Designing a minibinder against a HIT domain-containing protein

The surface this binder covers is mostly loops, where prolines and other nonpolar side chains lie among exposed backbone and polar groups. It belongs to a HIT domain-containing protein from the Terrabacteria group. Every structure and binding change here is a computational prediction, not an observation.

The target sequence is: MSHAPPAYTCPFCLLAAGKFGPPLLNWASEVIYRDAQVVAFMAAGQFSTRPGYPGHVLIIPARHFENIYVLPDETTARIQALARRVSLAFKHLGCEGTSTRQHNEPAGNQDVWHDHLHVFPRWANDNLYRQQRTQPANEVREHQAAQLKPYLDAVLRELPLLQLRN

The starting 75-residue minibinder is: SERRALIRRLAEEYVRRARDDGDSSYSFVYNVYNYAQRLPKEDALLFIAVLKAQVPDNDSISEFLDRLRDDVLQR

The binder's second helix faces target Tyr8 to Phe12, Asp111 and Val112. Its fourth helix reaches target Gln135 to Asn138, and both meet the target loop from Phe20 to Trp27. All swaps are in the binder. Each trial is built on and compared with the best design so far, and its swaps are kept only if it ranks better.

What does p.Tyr26Phe/p.Asp59Pro/p.Glu63Arg do? It ranks far worse. No reliable pose emerges, so the new contacts are unknown. Phenylalanine lacks the hydroxyl with which binder Tyr26 can hydrogen-bond to target Leu25's backbone, and arginine reverses the charge beside target Trp27 and Asn138. Either might matter.

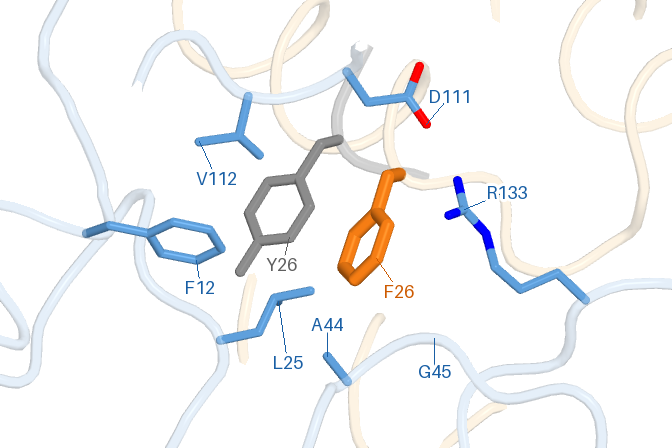
Binder p.Tyr26Phe near target Phe12, Leu25 and Val112, with the old side chain gray, the new one orange and target residues blue. Each close-up shows one of several predicted models, with close polar atoms joined by dashes; the text follows the consensus of the predictions, so the two can differ.

How about p.Tyr26Gln/p.Tyr30Asn/p.Tyr33Phe/p.Asp59Pro? Predicted affinity decreases. Binder Gln26 loses target Phe12, and Asn30 loses target Pro5, while Phe33 keeps the tyrosine's contacts. New hydrogen bonds to target Pro23's backbone and Tyr8 apparently do not repay the lost aromatic packing.

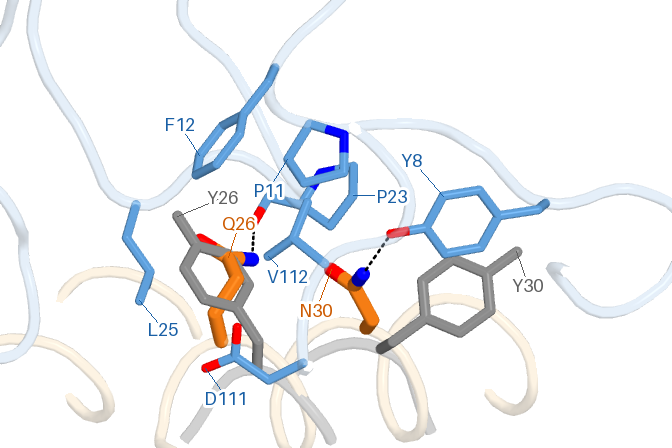
Binder p.Tyr26Gln/p.Tyr30Asn near target Tyr8, Phe12 and Pro23.

Where does p.Tyr26His/p.Tyr30Asn/p.Ser60Val/p.Ser62Thr lead? Computed binding goes down. Binder His26 still packs against target Phe12, and Val60 adds target Leu25, while position 62 stays out of contact. But Asn30 retains only target Tyr8, and Glu63 slips from target Ala137 and Asn138, possibly outweighing the gain.

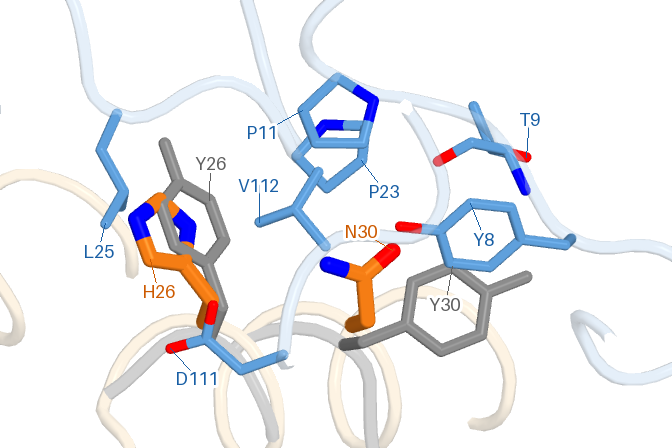
Binder p.Tyr26His/p.Tyr30Asn near target Tyr8, Leu25 and Asp111.

What follows from p.Tyr30Ile/p.Ser60Trp/p.Arg67Trp? By the model, it is far less likely to bind. Binder Arg67 had hydrogen-bonded to the backbone of target Phe20 and Asn26, whereas tryptophan only rests on target Pro22 and Pro23. Ile30 leaves target Tyr8, bulky Trp60 meets target Leu25, and the whole binder shifts.

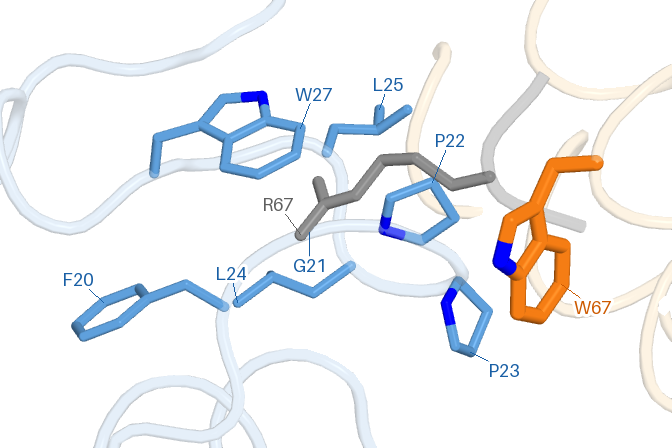
Binder p.Arg67Trp near target Phe20, Pro22 and Pro23.

And p.Tyr26Gln/p.Ser27Val/p.Tyr30Phe? It is inferior by the score. Binder Phe30 preserves the packing on target Pro5 and Tyr8, and position 27 still just grazes target Asp111. Suspicion falls on Gln26, which gives up target Pro11, Phe12 and the hydrogen bond to Leu25.

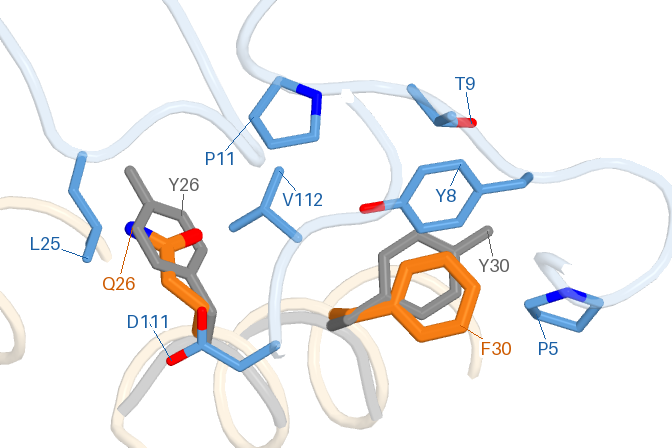
Binder p.Tyr26Gln/p.Tyr30Phe near target Tyr8, Pro11 and Leu25.

What happens with p.Ser24Tyr/p.Tyr33Val/p.Arg67Val? Predicted affinity decreases sharply, and the model cannot place the binder with confidence. The swaps remove the serine bonded to target Asp111, the ring covering target Pro22 and Pro23, and the arginine reaching the target's backbone. Their effects cannot be separated.

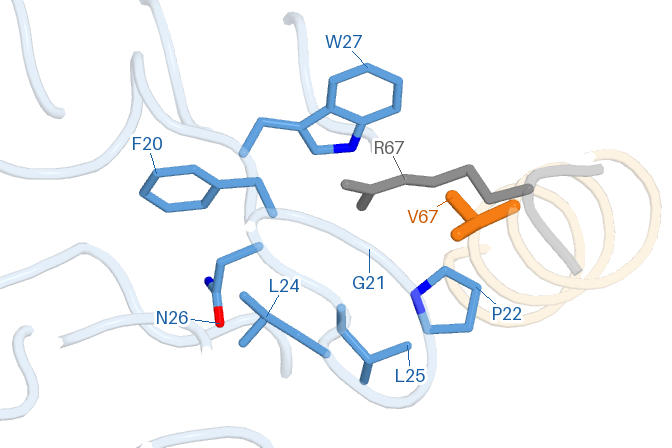
Binder p.Arg67Val, overlaid on the earlier pose, near target Phe20 and Asn26.

How does p.Asn31Lys/p.Tyr33Phe/p.Glu63Gln fare? It ranks better and becomes the best design so far. Binder Gln63 keeps the bond to target Asn138's backbone and trades one with Trp27 for one with Glu139. A neutral amide plausibly suits that acidic neighbor better than glutamate does. Phe33 packs as before and Lys31 makes no lasting contact, though neither can be denied a share.

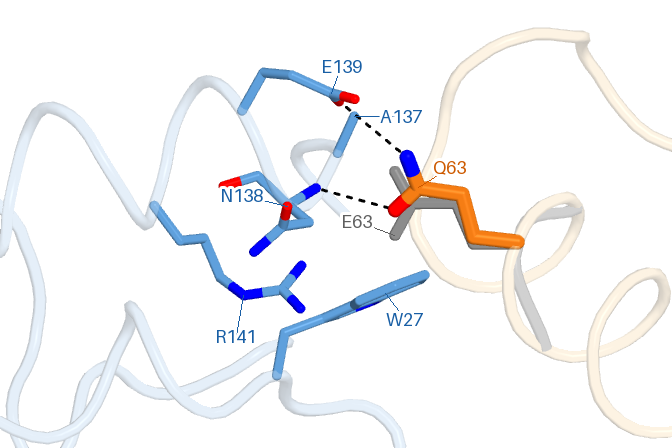
Binder p.Glu63Gln near target Trp27, Asn138 and Glu139.

What of p.Phe33Pro/p.Ser60Thr/p.Arg67Tyr? Computed binding goes down steeply, with no dependable pose. Proline removes the ring lying on target Thr9, Pro22 and Pro23 and may distort the binder's second helix. Tyrosine is also unlikely to reproduce arginine's backbone bonds.

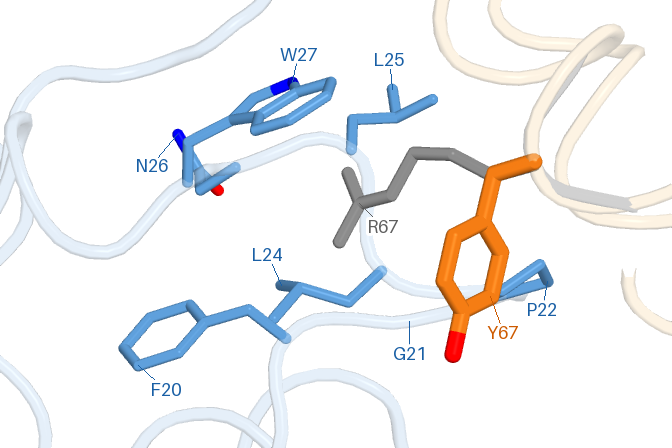
Binder p.Arg67Tyr, overlaid on the earlier pose, near target Phe20 and Asn26.

What does the model make of p.Ser25His/p.Tyr26Leu/p.Gln63Phe/p.Phe64Trp? It ranks far worse, and its placement is uncertain. Leucine and phenylalanine side chains cannot supply the hydrogen bonds formerly made to target Leu25 and Glu139. Tryptophan may also crowd the spot where binder Phe64 meets target Pro22, Pro23 and Leu25.

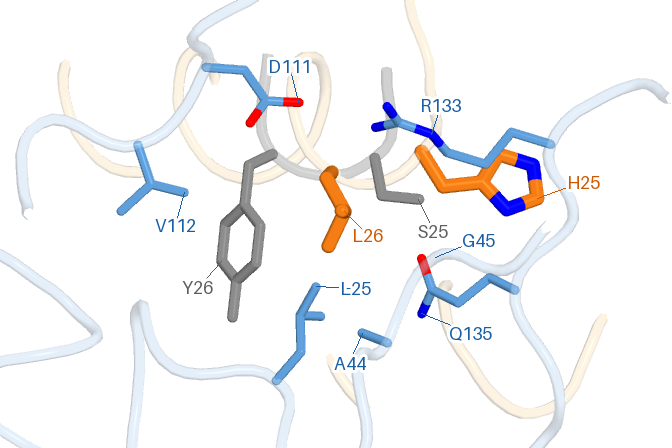
Binder p.Tyr26Leu/p.Ser25His near target Leu25, Val112 and Gln135.

Where does p.Ser25Ala/p.Phe33Ile/p.Asp59Phe/p.Phe64Met land? It is far inferior by the score, without a trustworthy pose. Both binder rings on target Pro22 and Pro23 disappear, as does the serine bonded to target Gln135. Aromatic faces stack well on proline, so isoleucine and methionine may be poor substitutes.

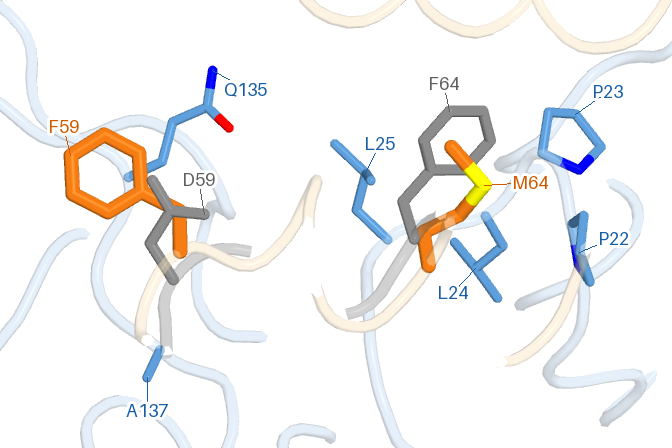
Binder p.Phe64Met/p.Asp59Phe near target Pro22, Leu25 and Gln135.

What comes of p.Ser25Asp/p.Ser27Ile/p.Asp59Pro/p.Ser60Val? Predicted affinity increases, and these swaps are carried forward. Binder Val60 packs against target Leu25, Ala44 and Gln135, Pro59 against target Ala137, and Ile27 against target Asp111. This added packing seems to outweigh the hydrogen bonds to target Gln135 lost at positions 25 and 60. Pro59 and Val60 each appeared in unsuccessful trials, so the combination matters.

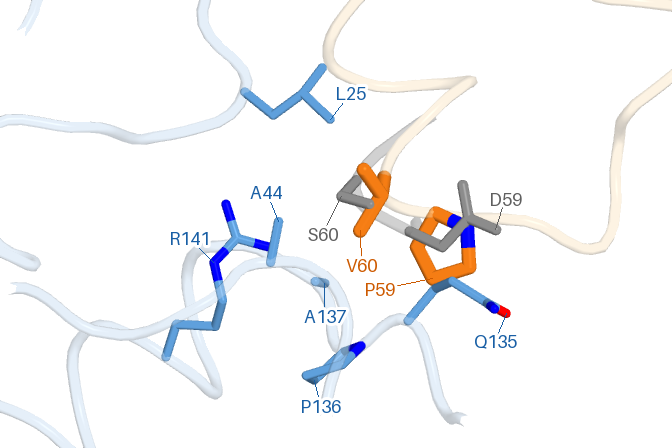
Binder p.Ser60Val/p.Asp59Pro near target Leu25, Ala44 and Ala137.

How does p.Gln63Arg/p.Arg67Lys/p.Asp71Glu compare? The model finds it less likely to bind. Binder Arg63 forms a salt bridge with target Glu139 but abandons target Ala137 and Asn138, while Glu71 stays on target Pro22. Lys67 keeps the positive charge yet loses the backbone bonds, suggesting that arginine's branched hydrogen-bonding tip matters beyond its charge.

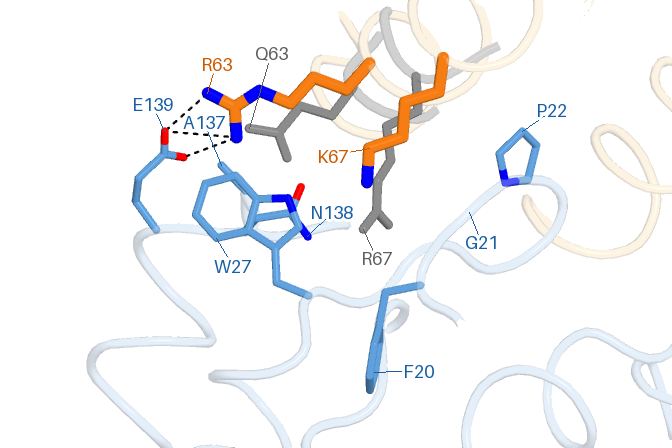
Binder p.Arg67Lys/p.Gln63Arg near target Phe20, Asn138 and Glu139.

What about p.Asp25Gln/p.Tyr26His/p.Phe33Tyr/p.Asn58Thr? Computed binding goes down. Binder Gln25 gains packing on target Leu25 and Gln135, and Tyr33 keeps the ring's contacts. However, His26 misses target Pro11 and Phe12, Thr58 only brushes target Gln135, and Val60 loses target Ala44. The cost may be spread across the interface.

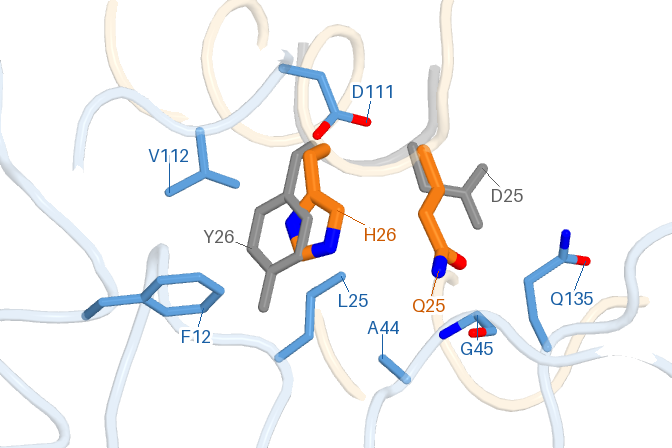
Binder p.Tyr26His/p.Asp25Gln near target Phe12, Leu25 and Gln135.

What results from p.Asp25Asn/p.Val60Glu/p.Arg67Ser? It ranks far worse. Binder Ser67 no longer bonds to the target's backbone, charged Glu60 leaves the nonpolar patch at target Leu25 and Ala44, and Asn25 has no stable partner. With two likely anchors gone, the binder moves, and Ser24 releases target Asp111.

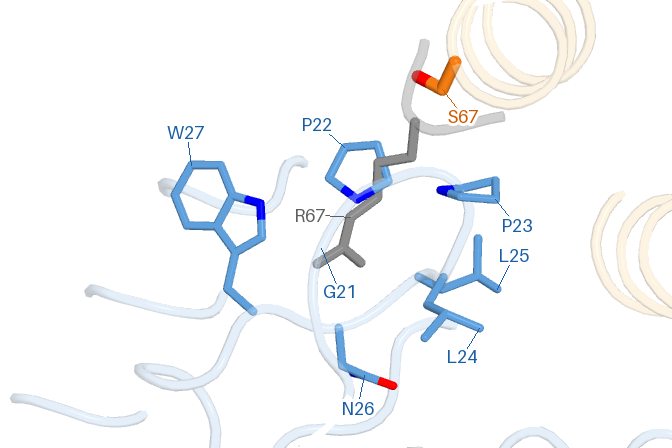
Binder p.Arg67Ser near target Pro22, Pro23 and Asn26.

And p.Val29Thr/p.Tyr30Ile/p.Phe33Met/p.Pro59Phe? Predicted affinity decreases greatly, and no convincing pose is found. The binder's second helix loses the rings that covered target Tyr8, Thr9 and nearby prolines, while threonine adds polarity beside target Leu25. Lost packing is a plausible, unproven cause.

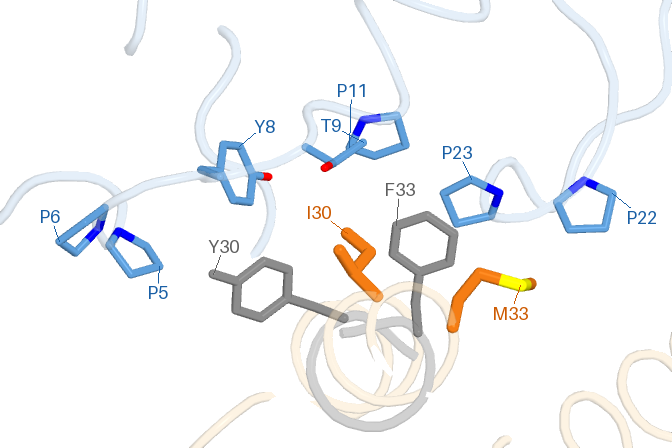
Binder p.Tyr30Ile/p.Phe33Met near target Tyr8, Thr9 and Pro22.

What does p.Tyr30Met/p.Gln63Met/p.Arg67Phe/p.Leu68Tyr bring? By the score it is far inferior, with its pose unresolved. Nonpolar side chains replace binder Gln63 and Arg67, probably leaving target backbone groups at Asn138, Phe20 and Asn26 without their binder partners. The ring on target Tyr8 goes too.

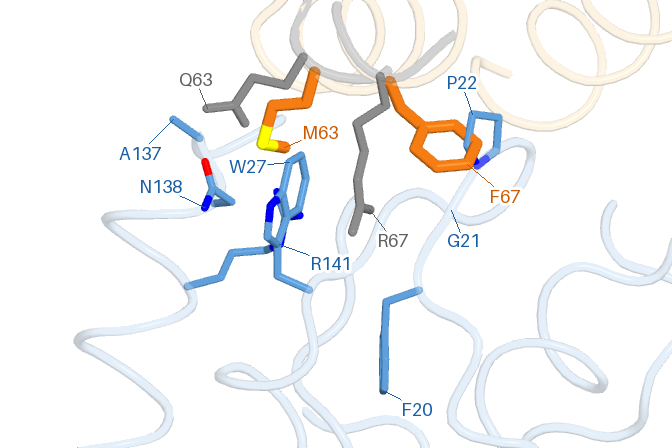
Binder p.Arg67Phe/p.Gln63Met, overlaid on the earlier pose, near target Phe20, Trp27 and Asn138.

How do we expect p.Ser24Gln/p.Phe33Tyr/p.Val60Leu to do? Computed binding goes down sharply, and the binder cannot be placed reliably. Tyrosine at 33 sat comfortably in the starting design, which points toward the other swaps. Glutamine may be too long beside target Asp111, or leucine may fit poorly against target Leu25 and Ala44.

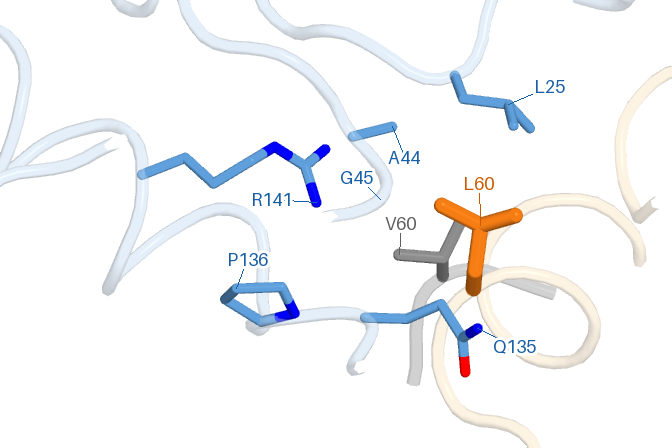
Binder p.Val60Leu near target Leu25, Ala44 and Gln135.

What happens with p.Tyr26His/p.Val29Ala/p.Asp43Asn/p.Asp71Ala? It is superior by the score and is kept. Binder His26 packs against target Phe12, Leu25, Asp111 and Val112, while Ala29 only skims target Pro23 and Leu25. The smaller residues may let Tyr30 settle, since it leaves target Pro5, gains Thr9 and Pro23, and bonds to Thr9's backbone. Ala71 removes a charge beside target Pro22, and Asn43 has no steady contact. His26 also appeared in designs that ranked worse, so it cannot take the credit alone.

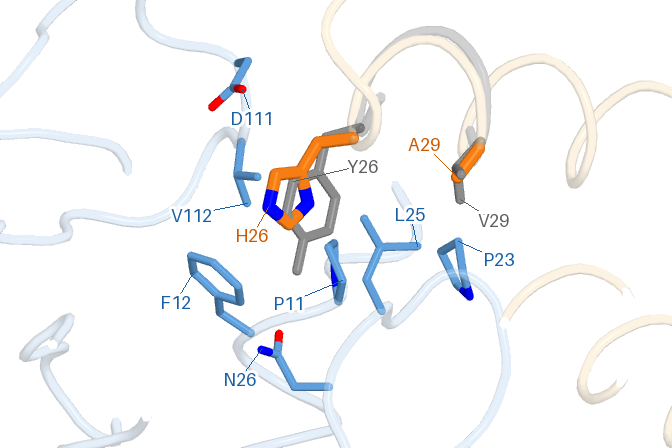
Binder p.Tyr26His/p.Val29Ala near target Phe12, Pro23 and Leu25.

That design is the overall best, ranking far better than the start, with a confidently predicted interface. Its sequence is: SERRALIRRLAEEYVRRARDDGDSDHIFAYKVFNYAQRLPKENALLFIAVLKAQVPDNPVISQFLDRLRDAVLQR

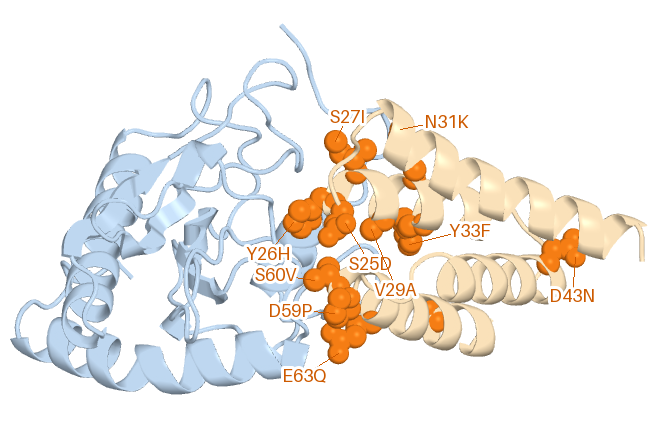
The final complex, with the target pale blue, the binder pale orange and side chains that differ from the start as orange spheres.

So what does this target want? The predictions favor aromatic rings at binder positions 30, 33 and 64, over target Tyr8, Thr9, Pro22, Pro23 and Leu25, with histidine or tyrosine at 26 beside target Phe12. They favor Arg67 for the backbone of the target's Phe20 to Asn26 loop, Gln63 for target Asn138 and Glu139, and Ser24 for target Asp111. Compact Val60, supported by Pro59 and Ile27, adds packing, and alanine can serve at 29 and 71.

The predictions disfavor replacing Arg67, even with lysine, stripping away the rings, enlarging Ser24, and putting bulk or charge at 60. Because swaps always came in groups, these preferences are inferences from combinations.